Mutating a minibinder against an HxlR family regulator

The target was a bacterial transcriptional regulator of the HxlR family, or possibly one domain of it, and the binder was a 65-residue minibinder.

Target sequence: MRPKRLDSKSGCAVEVTLSVIGGLWKPVILFHLLHEKKRFMELTRLMPNTTQRMLTLQLRELEADGIVMRHVYPQVPPKVEYELTPFGETLAPVLISLREWGESYRMRREKGVGEEKKKAEPKTVRKRRRRTDAAEQAV

Starting binder: SENEGIEFKSLSALIIFLRWALEKRARYRRAGRKDESAKRIDRLVKYLIKRVKIKIKEEAKEAAQ

Co-folded model of the target and the binder:
Amino acid sequence: MRPKRLDSKSGCAVEVTLSVIGGLWKPVILFHLLHEKKRFMELTRLMPNTTQRMLTLQLRELEADGIVMRHVYPQVPPKVEYELTPFGETLAPVLISLREWGESYRMRREKGVGEEKKKAEPKTVRKRRRRTDAAEQAV
Amino acid sequence: SENEGIEFKSLSALIIFLRWALEKRARYRRAGRKDESAKRIDRLVKYLIKRVKIKIKEEAKEAAQ
């Protein structure tokens, strides 16, 4: 159920934020749009863990909330792109902070697992062979 | 105006937003973009610089009280 009601006067303003961008899909979609507009199929490739149906629903809701705008170009084949509205761009500090906190949390958990008595030698799992740090900025 | 939206209460949020806007402006300039999107980011950077300066003064005044 999508929380769209904003009638809690005693609630934390975080509830208001979550009513607009809550869930696992909306913040990730918006983070991908921070740097440039993207085509629908590009978003599907960046987010392989969701379905096209779910992605469409999320984008429609973000458009209805004034966060994202959709561009349809009448060419062959038709091109559909999404980008943040100027208002949606004000979410940038929120989205960047979410990413930074998530990175810190992941590092904290990896440290806890690595301190188990299993030795620190199983270390190759986070190799730099593909430089995922840059890709994670795009997530 | 187009830059009106959420008023940021925190200097740290304003600085994060300004950093992002500066990076986006730099990306557009490297790409040679001169369109309305590029002009809008230039205006946003100017706006955010003003907001950061105002917020710095406000926090300095509050700390002195």

The site was a helical stretch of the target from P86 to S97, together with nearby L34, H35 and E36, and it combined nonpolar surface with the acidic target residue E89. At the start, binder loop residues I6 and F8 lay against it, as did I16, F17, W20 and R27 of helix 1. Binder K24 in helix 1 and R40 in helix 2 formed salt bridges with target E89. All structures were computer models, and every effect on binding was predicted from them, not measured. Each step mutated the parent, meaning the best binder so far.

Step 1. W20->I/Y28->V/R40->Y/L44->H lowered predicted affinity. Binder W20 had hydrogen-bonded to the backbone of target L34 and rested against target L34, E89, A92 and I96. Isoleucine's side chain cannot make that bond, and tyrosine cannot replace the charge of binder R40. Either loss may have mattered, but the variant could not be placed reliably.

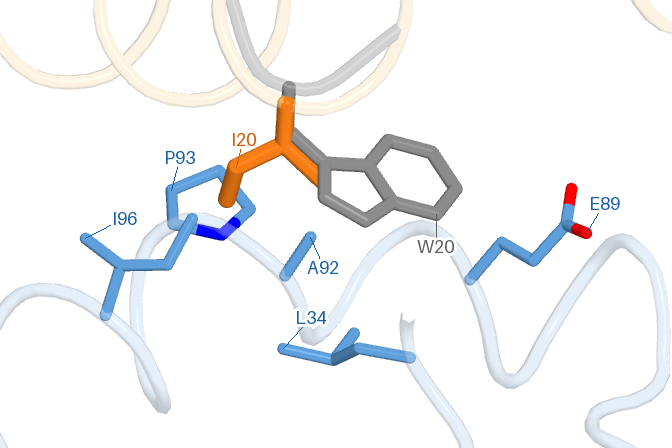
W20->I overlaid on the parent's pose near target L34, E89 and I96, with the old side chain gray, the new one orange and target residues blue. In every panel, a dashed line is a polar contact in that particular model; the text counts only contacts that most of the models share.

Step 2. W20->L/R40->T was predicted to bind more weakly, with no dependable pose. Leucine kept binder position 20 nonpolar but lacked the broad indole ring, while threonine was short and neutral where arginine had reached target P86 and E89. At least one of the original residues therefore seemed important.

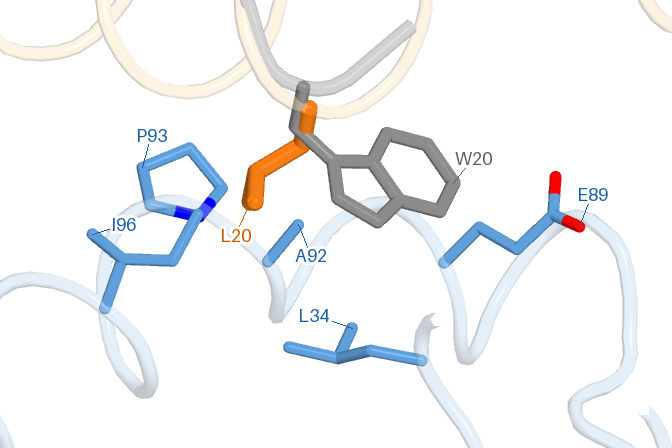
W20->L on the parent's pose, beside target L34, A92 and I96.

Step 3. E2->D/G5->Y left predicted affinity about level, and the parent was kept. Neither binder loop position had touched the target consistently, which may explain the indifference, although the variant's placement was uncertain.

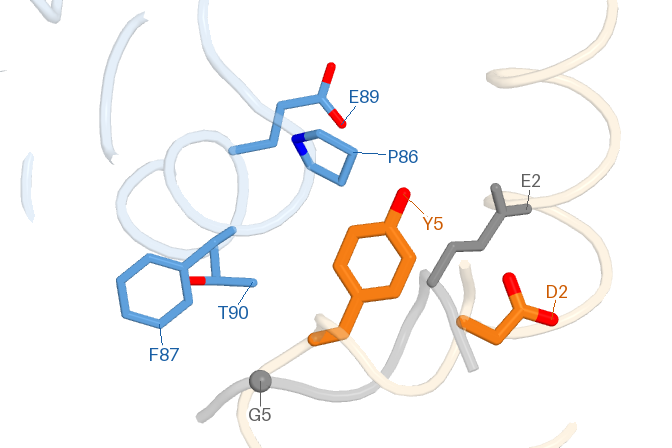
G5->Y and E2->D with target P86, F87, E89 and T90.

Step 4. I16->L/L22->R came out behind in the prediction. Binder I16 had sat against target P93 and I96, whereas binder L22 had no lasting contact. Leucine's different branching may have fitted that patch less well, but there was no trustworthy pose, and the two mutations were not separated.

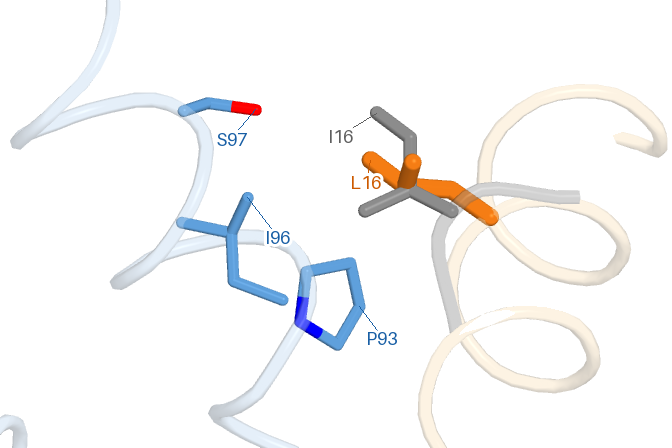
I16->L beside target P93, I96 and S97.

Step 5. With F8->W/F17->W/Y28->F/R40->G, predicted affinity fell. Both binder phenylalanines had covered target T90 and P93, and binder F17 also met target E89 and A92. Larger rings may have crowded this surface, while glycine removed a salt bridge and could have loosened helix 2. The new contacts were unresolved.

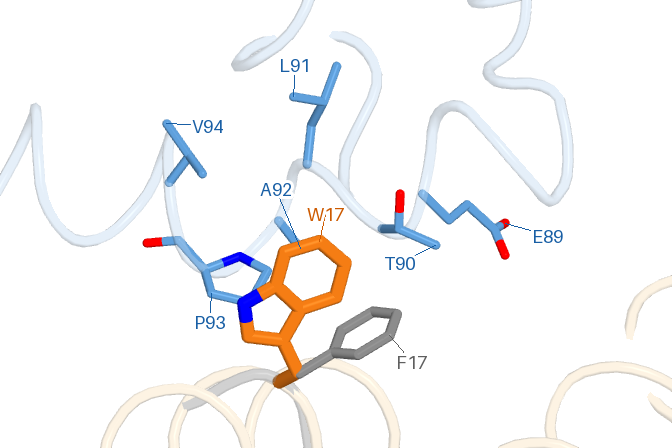
F17->W on the parent's pose, against target E89, T90, A92 and P93.

Step 6. F8->Y/R40->E was predicted to bind more weakly. Glutamate put a negative charge where binder R40 had paired with target E89, so repulsion was plausible. Without a reliable pose, a cost from the new hydroxyl at binder position 8 remained possible too.

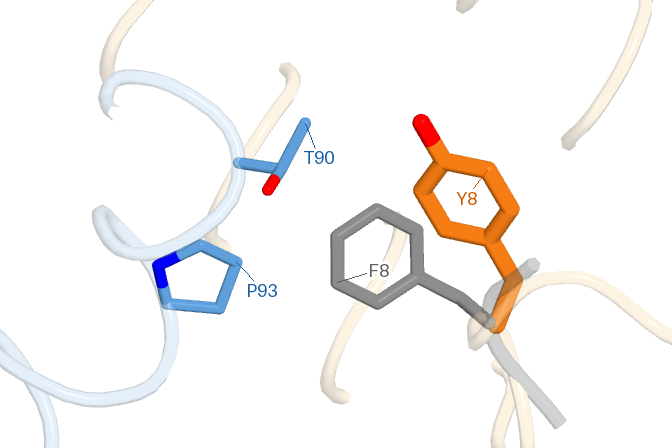
F8->Y on the parent's pose, near target T90 and P93.

Step 7. I6->Q/F8->M/F17->R/R27->V came out behind in the prediction and could not be positioned with confidence. It removed both aromatic rings from target T90 and P93, made the binder residue on target F87 polar, and shortened the one on target H35. Lost packing was a likely cause.

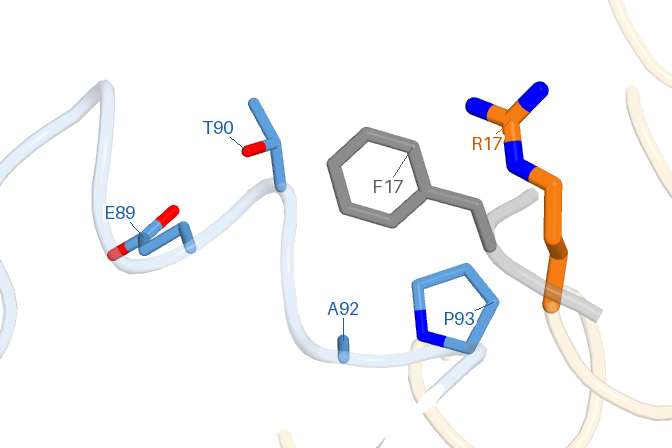
F17->R with target E89, T90, A92 and P93.

Step 8. For I6->L/A13->K/K24->R/R27->L, predicted affinity fell. Binder position 24 kept its positive charge, but a long lysine replaced the alanine that had grazed target P93, and the side chains on target F87 and H35 changed shape. The uncertain model singled out none of these.

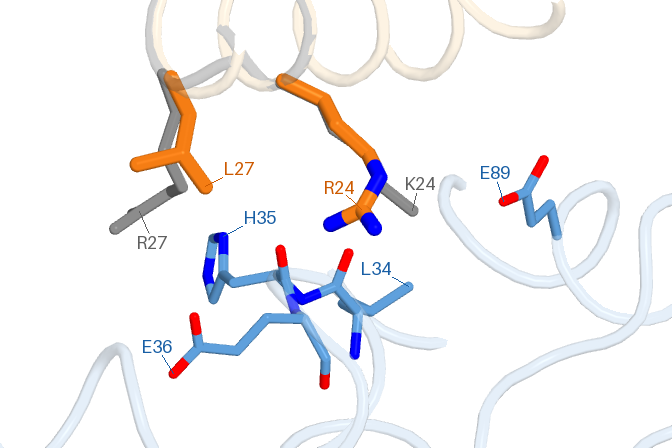
K24->R and R27->L on the parent's pose, near target H35, E36 and E89.

Step 9. I41->Y alone was predicted to bind more weakly. This helix 2 residue of the binder had made no consistent target contact, and the variant had no settled pose, so contacts did not explain the loss.

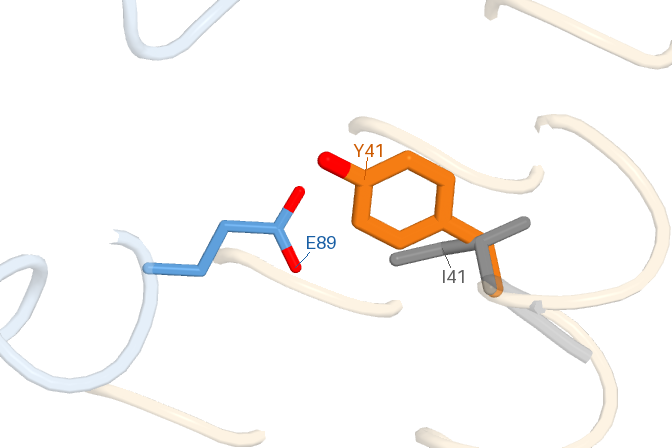
I41->Y on the parent's pose, beside target E89.

Step 10. F17->Y raised predicted affinity, and the variant became the parent. Tyrosine kept the ring's contacts with target E89, T90, A92 and P93, and binder E4 newly met target P86 and F87. A ring with a polar tip may suit this partly polar patch, though no new hydrogen bond appeared.

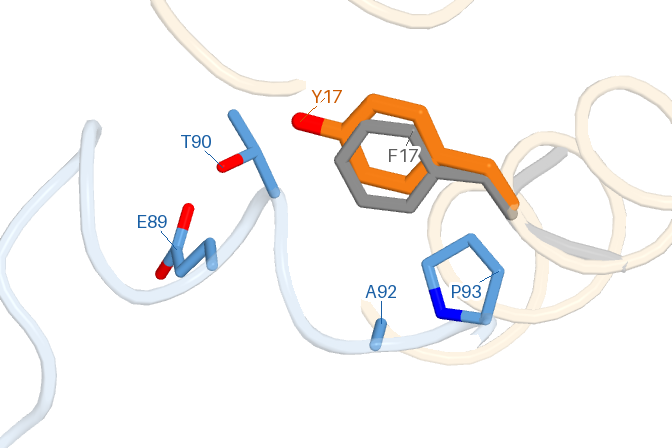
F17->Y against target E89, T90, A92 and P93.

Step 11. A13->F/W20->I came out far behind the new parent in the prediction, with no reliable placement. It again removed the indole and its bond to the target L34 backbone. Phenylalanine may also have been too bulky where alanine had just reached target P93.

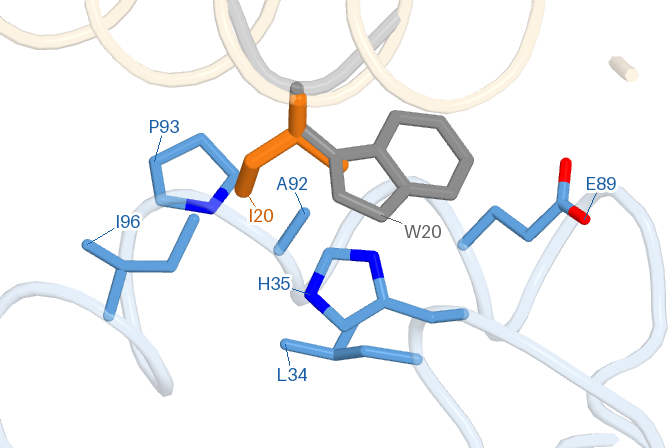
W20->I on the parent's pose, among target L34, H35, A92 and I96.

Step 12. With G5->D/K9->F, predicted affinity fell. Both loop positions gained contacts, binder D5 with target F87 and binder F9 with target T90 and P93, and binder R27 bonded to the target H35 backbone. However, the pose shifted: binder E4 left target P86 and F87, and binder I6 also left target F87. Those losses may have outweighed the gains.

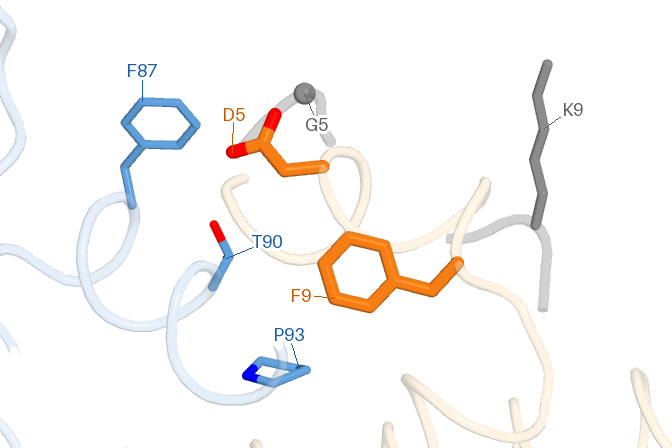
K9->F and G5->D with target F87, T90 and P93.

Step 13. N3->E/Y17->R/R27->W/R40->V was predicted to bind far more weakly. The central ring at binder position 17 and the salt bridge from binder R40 to target E89 were removed together. Both losses probably hurt, but no dependable pose was available to check this.

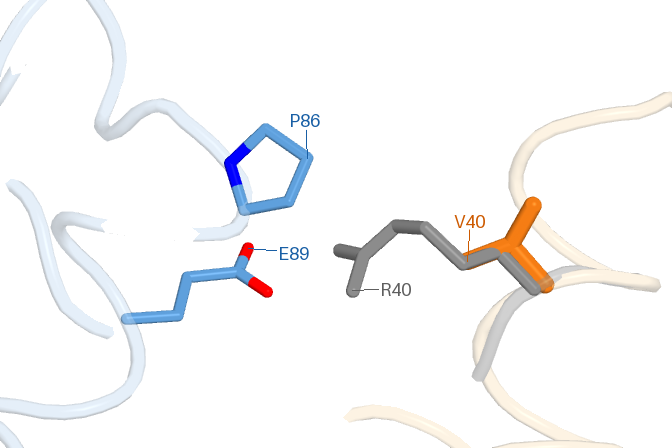
R40->V on the parent's pose, near target P86 and E89.

Step 14. After F8->Y/R40->M, predicted affinity fell sharply and the pose was uncertain. Methionine kept much of arginine's length but had no charge to offer target E89. As in step 6, the loss of binder R40 could not be separated from the added hydroxyl at binder position 8.

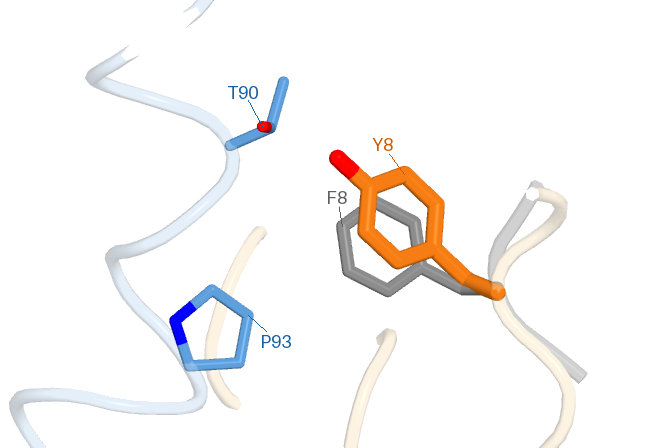
F8->Y overlaid on the parent's pose at target T90 and P93.

Step 15. N3->F/F8->N/W20->Y/I41->K came out behind in the prediction. Binder Y20 kept the bond to the target L34 backbone and added one to target E89, which also paired with binder K41. Binder K9 picked up target T90 and P93 as binder N8 let them go. But the smaller ring at position 20 missed target I96, and binder E4 and I6 lost packing. New polar contacts apparently did not repay the lost nonpolar ones.

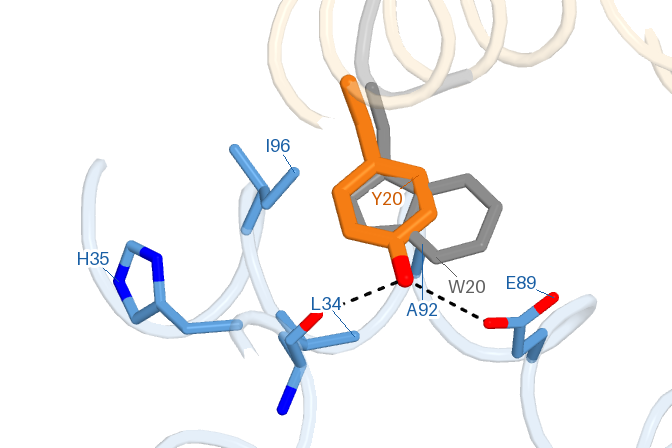
W20->Y with target L34, E89, A92 and I96.

Step 16. F8->L/Y17->F/E23->R/R27->M was predicted to bind much more weakly and gave no clear pose. It undid the gain of step 10, took a loop ring off target T90 and P93, and altered two binder residues near target H35. The share of each was unknown.

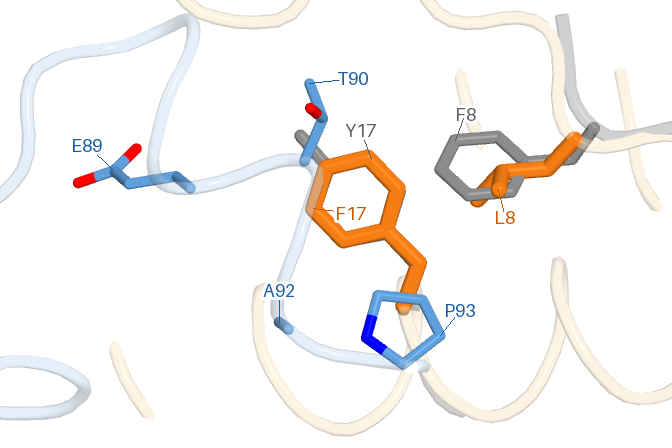
Y17->F and F8->L on the parent's pose, by target E89, T90 and P93.

Step 17. With E4->V/A13->L/Y17->S/K24->N, predicted affinity fell steeply. Serine was probably too small to cover the surface beneath binder Y17, and neutral asparagine could not keep the salt bridge from binder K24 to target E89. The variant's own contacts could not be established.

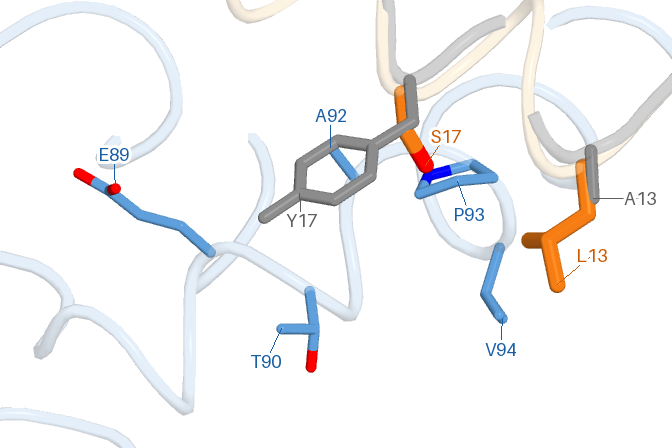
Y17->S and A13->L on the parent's pose, near target T90, A92 and P93.

Step 18. G5->D/K9->F/A13->Q/I41->Y was predicted to bind more tightly and became the parent. Binder D5 and F9 made the same contacts as in step 12, with the same losses at binder E4 and I6. Binder Y41 packed against and hydrogen-bonded to target E89, which isoleucine had only brushed, while binder Q13, like the alanine before it, grazed target P93. Binder E2 reached target P86, and binder K24 bonded to the target H35 backbone. Adding A13->Q/I41->Y thus turned the losing pair of step 12 into a gain. Since I41->Y alone had lost in step 9, any benefit from it seemed to depend on the surrounding sequence.

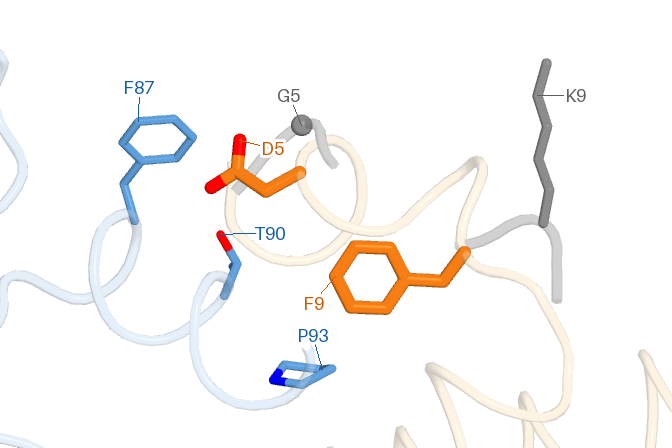
K9->F and G5->D beside target F87, T90 and P93.

Step 19. N3->F/L22->R came out ahead in the prediction and was kept. Neither binder position held a target contact before or after, and binder E2 lost its contact with target P86, so the interface did not explain the gain. Both mutations had earlier appeared in losing combinations.

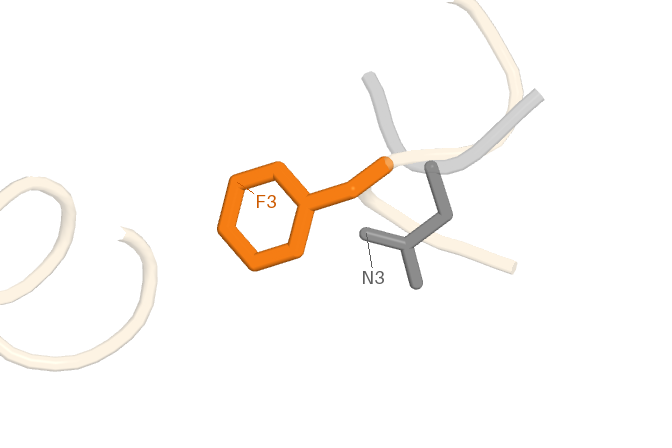
N3->F, with no target residue close enough to be drawn.

The best design was that of step 19, predicted to bind far more tightly than the start and modelled with a confident interface. It carried N3->F/G5->D/K9->F/A13->Q/F17->Y/L22->R/I41->Y.

Final binder: SEFEDIEFFSLSQLIIYLRWAREKRARYRRAGRKDESAKRYDRLVKYLIKRVKIKIKEEAKEAAQ

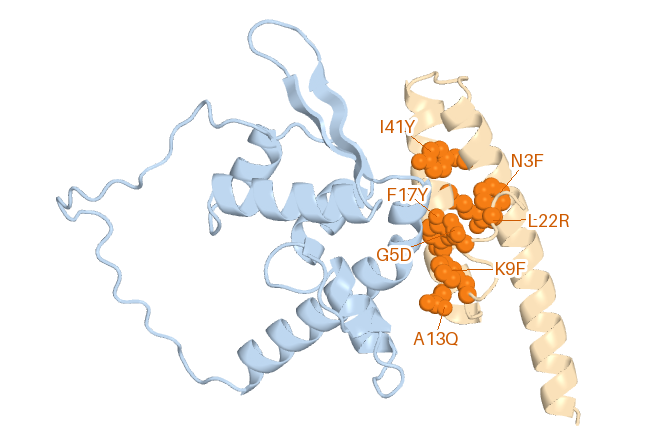
The final complex, with the target pale blue, the binder pale orange and side chains that differ from the start as orange spheres.

The predictions favored an aromatic and nonpolar core on binder helix 1: tyrosine at 17 over target E89, T90, A92 and P93, tryptophan at 20 spanning the target L34 backbone and I96, and isoleucine at 16 on target P93 and I96. Target E89 was best served by a positive arginine at binder position 40 and, in the final combination, a hydrogen-bonding tyrosine at 41. Binder K24 and R27 engaged target H35 with their long side chains, while binder loop residues D5, I6 and F9 covered target F87, T90 and P93.

The predictions disfavored variants that removed the ring at binder position 17, shrank the one at 20, or neutralized or reversed the charge at 40. Every variant replacing binder F8 also lost, although that residue was not among the final contacts. These warnings came from combined mutations, and only F17->Y was shown to raise predicted affinity on its own.